The target is Immunity protein 26, from bacteria: MKPISVKYPFVPKSNRSLIPGQFWAIPLYNGKFACGRVIEVHTFETKMFLAGLMDWIGEVVPKENDLAGKQTIKQGQIHIKTIHETALDKKILGYRNLYLDYIEPDPFRSQDGYQLGSSKLMKGYKEIRFLTKDESDFYPIFSTWGYDVIRILAEELSVSKKI

The starting design is a 93-residue minibinder: MILDLSNREDVERFLERAEELLREAGVDLSEFRVRVEREGSYAQLAIYDPGGVLVVASGIAIGSDPDKTVREFLEFLREYSSGIYEFLVRRRR

The predicted pose of the binder on its target:
């Protein structure tokens, strides 16, 4: 699919300007940067989307080619305000097609068990099947991350890469 | 007051305060159980029904202030999960 003409960088205001593959820089306390990524945009949500923290730490903000061959460390649903709270200048910096690096939405356990009596296996926003009791703890909960979670994960990543 | 959710005593303090705030908001804690569940560098603030079924969760930082956390959690439920919010708060007092 050819992207609609999008000027980078920009401040996102809603999911209407987001596409899978977009990325932003996350400034770290040590002066380096991590990289957040748009993984999947929910068709019915205006402000929430599935994000990933890239397995990448850099001395300067990331460029598209820096992400070649990199996977996500963790994925989770975030509110668009997370970009405003964690991104350098509140901006999406650029785009790289997720398929170039075989990046897919992660599997999750749904939260809606109380309505259906059992949780579902999710692939991002796509419902796959009901989970069995034996499976319920195998997958992370498809929750919405608080605004600072991706940055805290990024700080941990930065520390672990020094080891 | 930021609490370290990797520390057992801080988790207990967090839960005590979070339960106070949730009860003040109208959540019936005789029916619903609140937990903090570690997922490495972050945790889940999770609410379960009496049968142990997960009702809702929110990812939270390991260093978290319970007042800010519960306020954001309830605000998020009201805005984006109003059916769950009403299940927890308005219909179960």
């Amino acid at each position: 699919m050819k992207p609609i003409s999008v000027k980078y960088p920009f401040v996102p205001k809603s999911n209407r300007s987001l596409i899978p593959g977009q990325f932003w820089a996350i400034p770290l306390y040590n002066g380096k940067f991590a990289c957040g990524r748009v993984i999947e945009v929910h068709t019915f949500e205006t402000k929430m989307f599935l994000a990933g923290l890239m397995d990448w730490i850099g001395e300067v903000v990331p460029k598209e080619n820096d992400l070649a061959g990199k996977q996500t460390i963790k994925q989770g649903q975030i509110h668009i305000k997370t970009i405003h709270e964690t991104a350098l200048d509140k901006k999406i910096l650029g785009y790289r097609n997720l398929y170039l690096d075989y990046i897919e939405p992660d599997p999750f356990r749904s939260q809606d068990g109380y309505q259906l009596g059992s949780s579902k296996l999710m692939k991002g926003y796509k419902e796959i099947r009901f989970l069995t009791k034996d499976e319920s703890d195998f997958y992370p909960i498809f929750s919405t991350w608080g605004y600072d979670v991706i940055r805290i994960l990024a700080e941990e990543l930065s520390v672990s890469k020094k080891i | 007051m930021i609490l370290d959710l990797s520390n057992r005593e801080d988790v207990e303090r967090f839960l005590e305060r979070a339960e106070e705030l949730l009860r003040e908001a109208g959540v019936d804690l005789s029916e619903f159980r609140v937990r903090v569940e570690r997922e490495g560098s972050y945790a889940q603030l999770a609410i379960y029904d009496p049968g142990g079924v997960l009702v809702v969760a929110s990812g939270i930082a390991i260093g978290s202030d319970p007042d800010k956390t519960v306020r954001e959690f309830l605000e998020f439920l009201r805005e984006y999960s109003s059916g769950i919010y009403e299940f927890l708060v308005r219909r179960r007092r």

The binder lays its third strand along the target's loops at Q111 and T144 to G146, making backbone hydrogen bonds. On one side, binder V55, I84 and F87 gather around target Y114. Binder F76 and Y80 cover target M48 and H79, while binder Y42 rests on target W145, V149 and L153. All structures and outcomes here are computed, and none has been tested in the lab.

Q: Binder A61, on the third strand, grazes target D148, V149 and I152. What does A61S do?

A: It is predicted to improve binding, and S61 is carried forward. Serine makes the same light contacts, while binder E39 gains packing on target P140, and binder V53 on target Y114 and G117. The added hydroxyl has no evident partner, so the local contacts leave the gain unexplained.

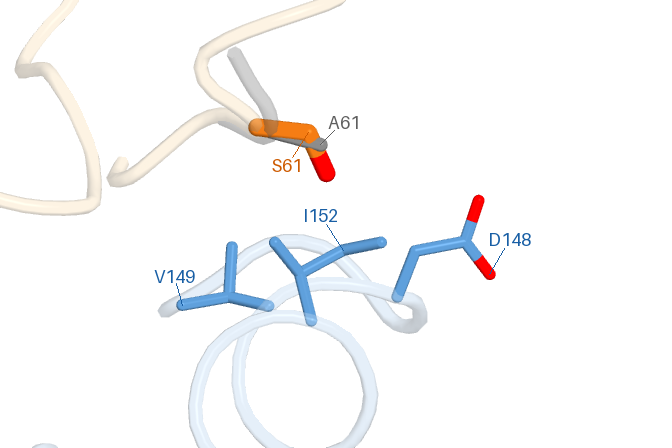
A61S beside target D148, V149 and I152, with the old side chain gray, the new one orange and the target's residues blue. Here and below, any dashes link polar atoms that lie close in one sampled model; the text counts only contacts that most of the models share.

Q: Binder E37 forms a salt bridge with target R109, and I60 grazes target V149. V55 and F87 pack on target Y114, with V55 also bonding to the target's backbone at D112. How does E37L+V55S+I60T+F87Y fare?

A: It outperforms in silico and becomes the best design so far. L37 gives up the salt bridge and S55 makes only faint contacts, while T60 and Y87 keep their predecessors' partners. Binder E39 gains a salt bridge with target K74, and binder E72 engages target Y147. Those gains may outweigh the losses, though no single mutation can be credited.

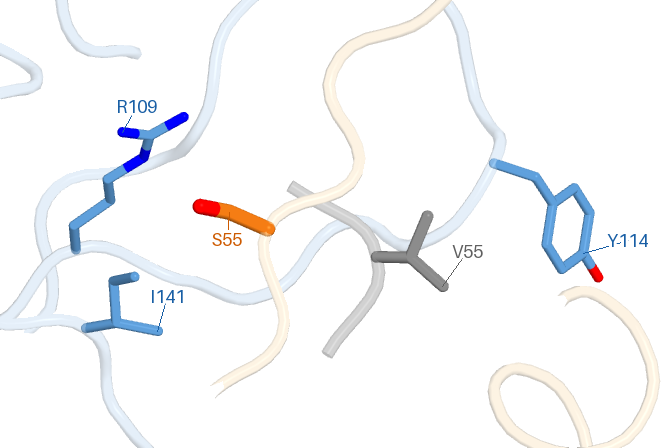
V55S with target R109, Y114 and I141.

Q: Binder Y42 packs on target K74 and W145 and hydrogen bonds to the latter. S58 skims target S143, T144 and G146, and S61 packs on target I152. What about Y42R+S58D+S61T?

A: The predicted loss is large, with no reliable binding pose. Arginine would bring positive charge near target K74, and aspartate would put a charge against the target's loop. Either could be costly.

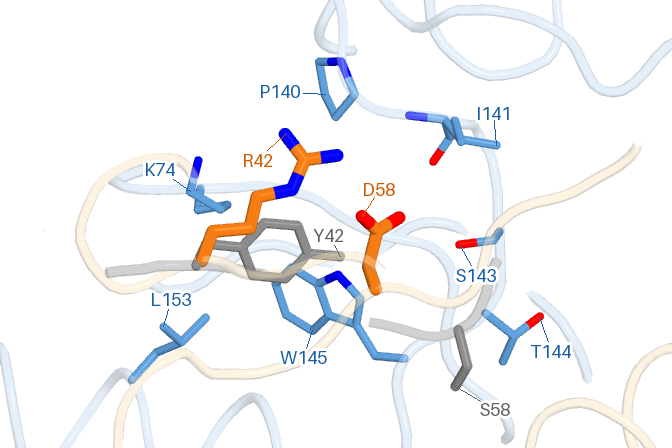
Y42R and S58D laid onto the earlier design's pose, near target K74, S143, T144 and W145.

Q: Binder V53 sits in a loop and packs on target G117. What happens with V53A?

A: This variant underperforms in silico. A53 packs on target Y114 and bonds to its backbone, but binder Q44 loses its packing on target I141. Valine's extra bulk may help seat the loop against the target.

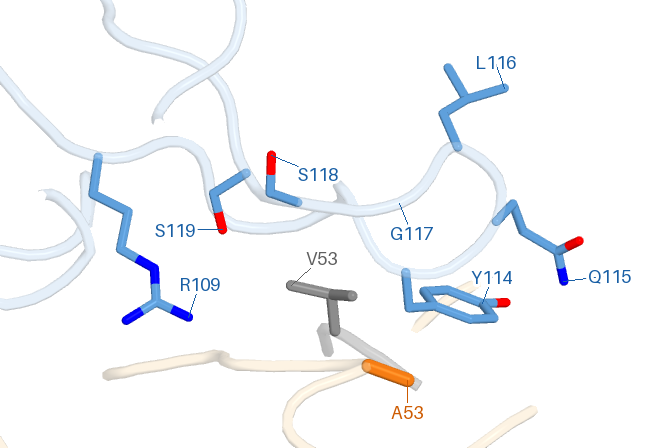
V53A with target Y114, G117 and their neighbors.

Q: Binder Y48, L54 and S55 lightly touch the target around R109, Q111, Y114 and I141, and Y80 packs on target T46 and M48. How does Y48L+L54V+S55V+Y80H compare?

A: It is expected to reduce affinity sharply. The binder shifts, leaving L48 without a steady partner and V55 with only glancing contacts. V54 packs on target I141, and H80 keeps target M48 but loses T46. Shrinking both tyrosines may remove support for the pose.

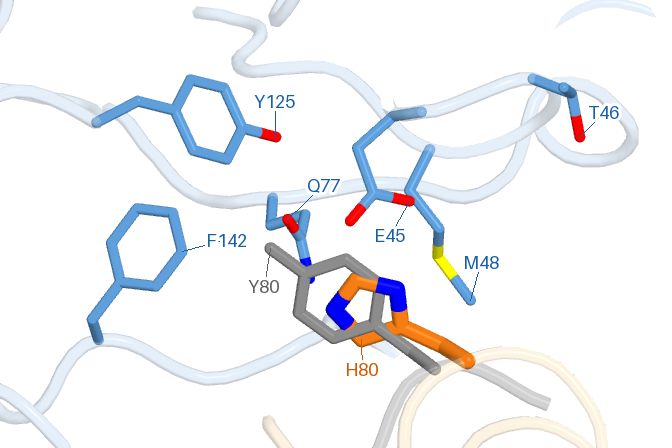
Y80H near target E45, T46 and M48.

Q: On the binder's second helix, E72 and E75 hydrogen bond to target Y147, although E72 lies near the like-charged target D148. F76 packs on target M48, T144 and Y147, and E79 has no steady partner. What comes of E72L+E75S+F76L+E79D?

A: It is predicted to impair binding severely, and the complex has no dependable pose. Removing both hydrogen-bonding glutamates along with the aromatic ring probably costs more than easing the charge repulsion returns.

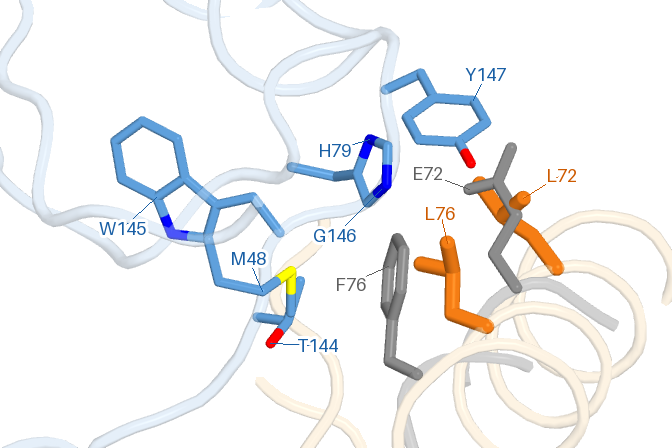
F76L and E72L with target M48, H79, T144 and Y147.

Q: Binder L54 and G83 brush target Y114, S55 brushes target R109, Q111 and I141, and K68 brushes target D148. What is the effect of L54I+S55T+K68P+G83D?

A: It underperforms by a wide margin in silico. D83 gains a hydrogen bond to target Y114, but I54 and T55 touch only lightly and P68 has no steady contact. Proline may disturb the second helix, and replacing a flexible loop glycine could add strain.

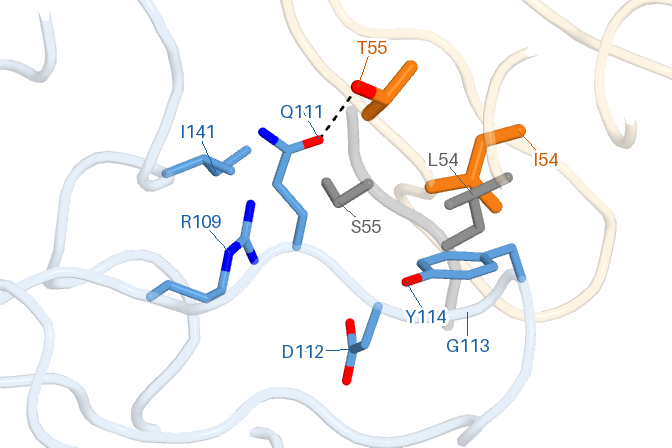
L54I and S55T near target R109, Q111, Y114 and I141.

Q: Binder L54 grazes target Y114, E75 bonds to target Y147, F76 lies on target M48, T144 and Y147, and E79 has no regular contact. Where does L54S+E75D+F76I+E79L land?

A: The result is a large predicted loss, without a trustworthy pose. Aspartate may be too short to reach target Y147, and isoleucine lacks phenylalanine's flat face, though the other mutations could share the blame.

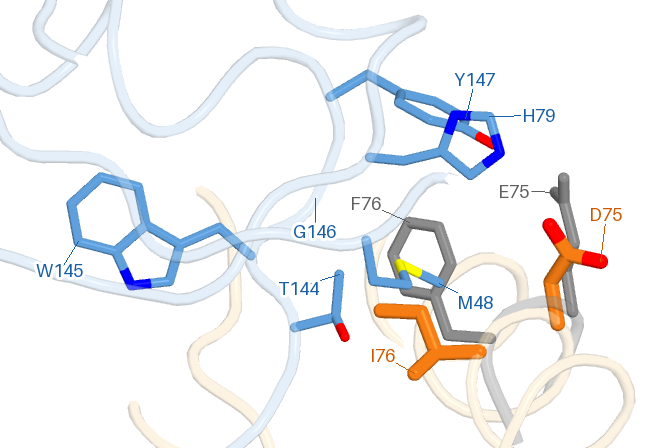
F76I and E75D laid onto the earlier design's pose, with target M48, T144 and Y147.

Q: Binder S41 hydrogen bonds to target E156, and V53 packs on target G117. Y48 and G83 just reach target R109 and Y114, respectively. What does S41D+Y48L+V53D+G83K do?

A: Affinity is expected to fall steeply. D41 replaces a hydrogen bond with a negative charge beside target E156, a plausible source of repulsion. D53 bonds to target Y114 through its backbone, but L48 and K83 find no steady partners, and binder E39 loses its salt bridge with target K74.

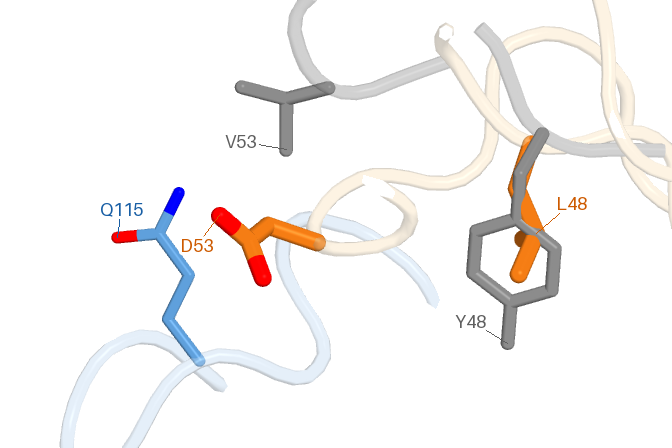
V53D and Y48L near target Q115, with the old binder laid onto the new pose.

Q: Binder Q44 packs on target P140 and I141 and bonds to the I141 backbone. E75 bonds to target Y147, I84 grazes target Q111, and Y87 packs on target Y114. How about Q44F+E75Y+I84F+Y87R?

A: It is predicted to impair binding greatly. The pose moves, with F44 on target S143, Y75 on target H79, and neither F84 nor R87 in steady contact. Phenylalanine cannot make glutamine's side-chain hydrogen bond, and losing the ring against target Y114 may compound the problem.

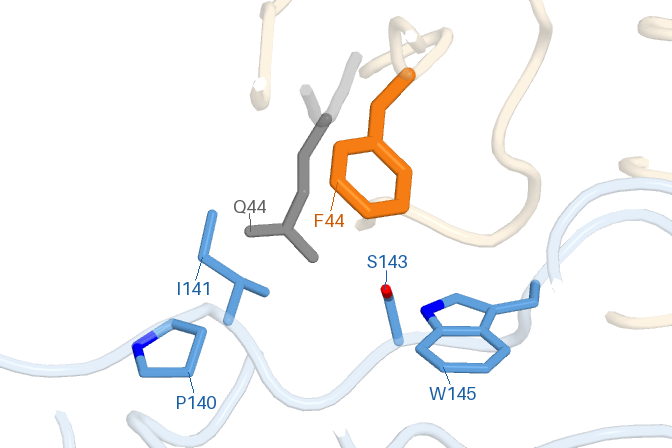
Q44F with target P140, I141, S143 and W145.

Q: Binder G59 lies lightly along target S143 to G146 and V149, and K68 grazes target D148. E72 and F76 both pack on target Y147, with F76 also covering M48 and T144. What follows from G59D+K68T+E72L+F76M?

A: The variant badly underperforms in silico, and no convincing pose emerges. Position 59 probably has little room for a side chain, especially a charged one, but the changes facing target Y147 could matter as much.

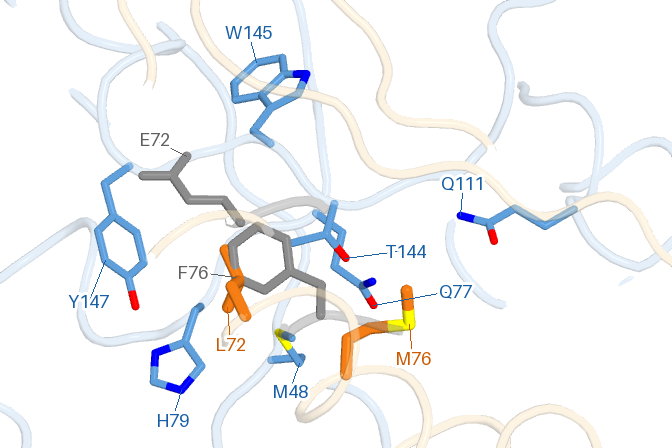
F76M and E72L with target M48, T144, W145 and Y147.

Q: Binder G51 has no steady contact, V53 packs on target G117, and S55 skims target R109, Q111 and I141. What does G51L+V53Q+S55L bring?

A: It brings a predicted loss. L55 packs on target G113 and Y114 and adds a backbone bond to G113, but Q53 makes only light contacts and L51 none that last. The cost may lie in the binder's loop, which loses both its glycine and valine's packing.

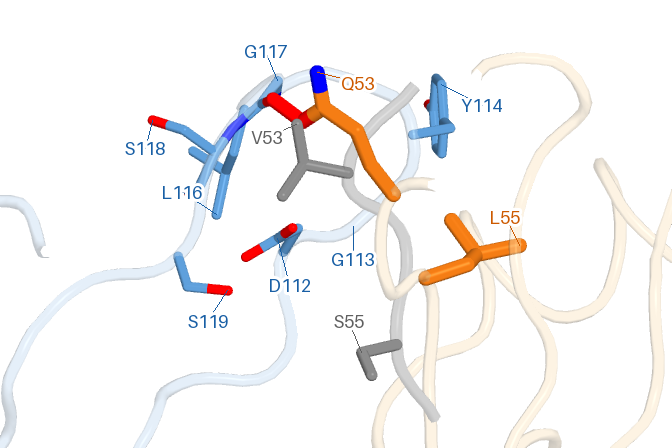
V53Q and S55L with target G113, Y114, G117 and S118.

Q: Binder L54 makes only slight contact with target Y114. What happens with L54Y alone?

A: It is expected to reduce affinity drastically, leaving the pose uncertain. The old contact does not explain so large an effect. Leucine's particular shape may help position the loop in a way that tyrosine cannot.

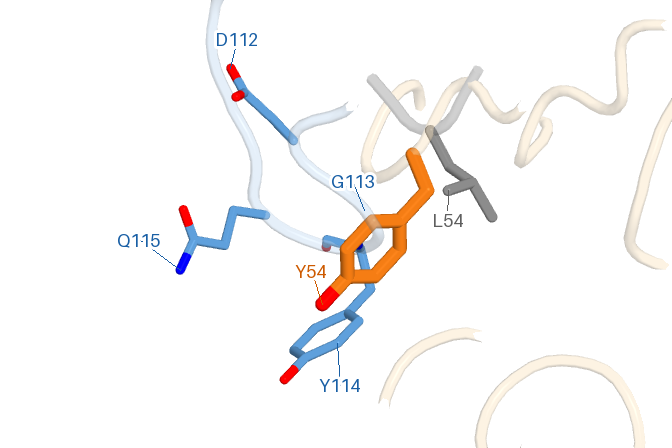
L54Y laid onto the earlier design's pose, beside target D112, G113, Y114 and Q115.

Q: Binder Y42, on the second strand, packs on target K74 and W145 and hydrogen bonds to W145. How does Y42L fare?

A: It underperforms in silico. Leucine keeps both packing partners but has no hydroxyl for the hydrogen bond, which may account for the drop in this setting.

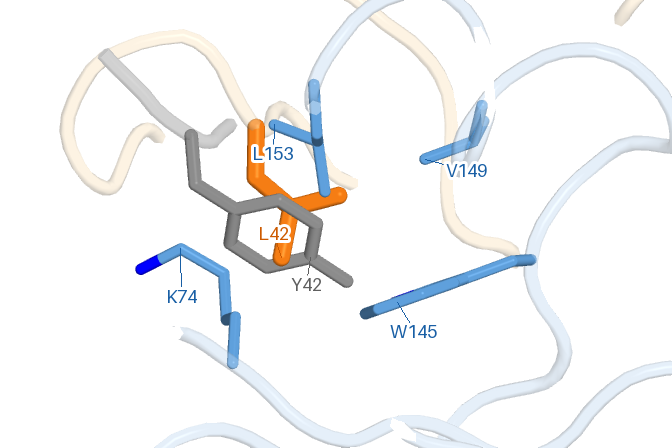
Y42L with target K74, W145, V149 and L153.

Q: Binder Y42 still rests on target K74 and W145, S55 skims target R109, Q111 and I141, and Y87 packs on target Y114. What about Y42L+S55V+Y87F?

A: The predicted gain is large, and this becomes the best design so far. The pose shifts, and L42 now reaches target L153 as well as K74 and W145. V55 regains its backbone bond with target D112 and joins F87 on target Y114. Binder E39 trades its salt bridge for contacts with target P140 and I141.

Y42L was unfavorable alone, and S55V appeared in an earlier losing variant, so the benefit seems to depend on context. Restored hydrophobic packing around target Y114 may favor a pose that suits leucine at 42.

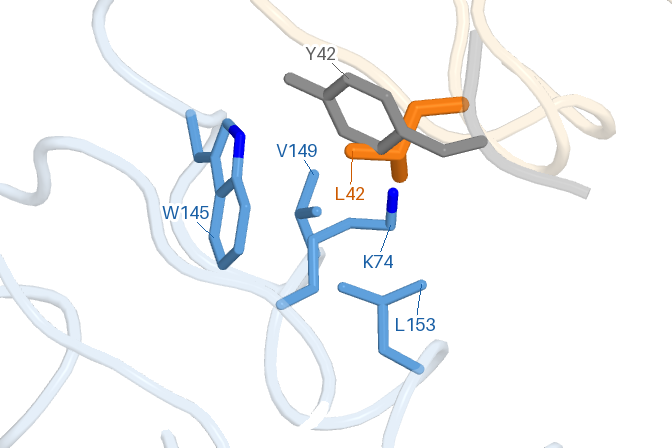
Y42L in the combined variant, with target K74, W145, V149 and L153.

Q: Binder T60, on the third strand, grazes target V149. What does T60I do?

A: It is predicted to impair binding heavily. Isoleucine touches target V149 just as lightly, yet binder E39 loses target P140 and I141, and binder L54 loses its packing on target Q111. The effect looks indirect, perhaps through how the strand sits in the binder's fold.

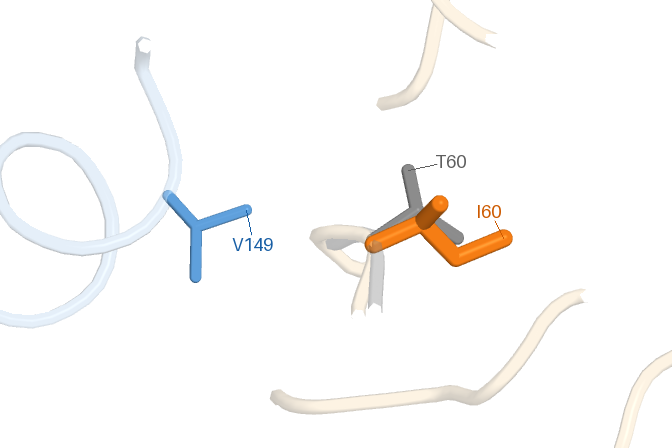
T60I beside target V149.

Q: Binder V55 engages target D112 and Y114, V56 packs on target Q111, and G59 makes backbone bonds to target S143, T144 and G146. Y80 packs on target M48 and bonds to Q111 and T144. How does V55N+V56Q+G59L+Y80K compare?

A: It falls far short in silico. The binder shifts, and L59 bonds to target Q111 instead of its old partners. N55 bonds to the backbone of target Y114, Q56 touches only lightly, and K80 forms a salt bridge with target E45. These new contacts apparently cannot replace the original strand pairing and packing.

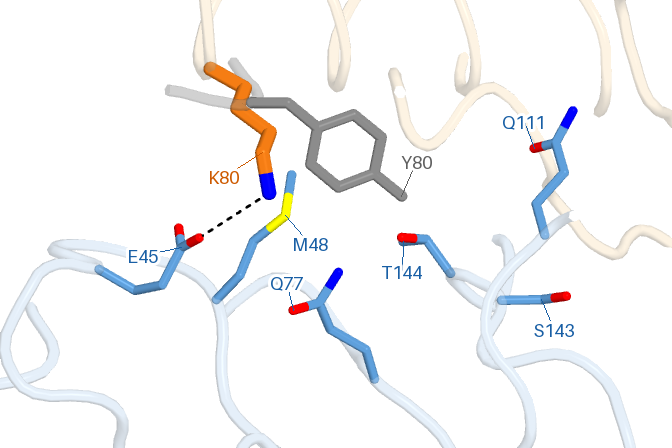
Y80K with target E45, M48, Q111 and T144.

Q: Binder L37 grazes target I141, while Q44 and A57 pack on it and bond to target S143 and Q111, respectively. V55 bonds to target D112 and packs on Y114. What is the result of L37I+Q44N+V55M+A57G?

A: Affinity is expected to drop. I37 packs on target I141 and N44 keeps glutamine's contacts, but M55 loses the bond to target D112 and G57 the packing on target I141. Binder L54 and S58 also lose hydrogen bonds. Methionine and glycine may hold the strand less firmly than valine and alanine.

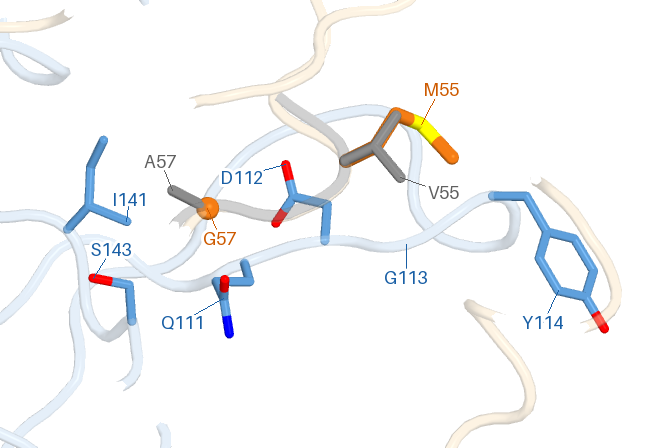
V55M and A57G with target Q111, D112, Y114 and I141.

The best design overall is the one made by Y42L+S55V+Y87F: MILDLSNREDVERFLERAEELLREAGVDLSEFRVRVLREGSLAQLAIYDPGGVLVVASGTSIGSDPDKTVREFLEFLREYSSGIYEFLVRRRR

With positions 55 and 87 back at their original residues, it differs from the start by E37L+Y42L+I60T+A61S. It far outperforms the start in silico, and its interface is predicted with confidence.

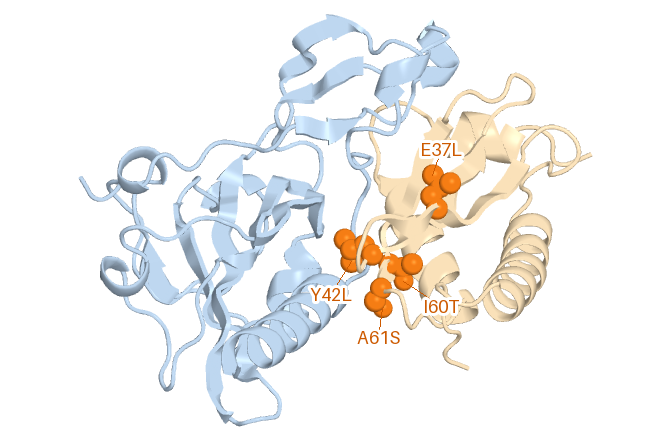
The final complex, with the target pale blue, the binder pale orange and the side chains that differ from the start as orange spheres.

For this target, the predictions favor a binder strand from 55 to 59 that makes backbone bonds to target Q111, D112 and the loop from S143 to G146, with small residues at 57 to 59 followed by T60 and S61. Around target Y114 they favor hydrophobic side chains, namely binder V53, V55, I84 and F87, with L54 anchoring the loop. Binder Q44 supplies both packing on target I141 and a hydrogen bond to S143, and leucine at 42 suits target W145 and L153 when accompanied by V55 and F87.

They also favor aromatic F76 and Y80 over target M48, glutamates at 72 and 75 bonding to target Y147, and a neutral hydrogen bond donor at 41 facing target E156, although the evidence for these comes from combined mutations. The clearest substitutions to avoid are tyrosine at 54, isoleucine at 60 and alanine at 53, each a predicted loss on its own. Negative charge at 41, 58 or 59 and bulk at 59 also look unfavorable, though each was tried only alongside other mutations.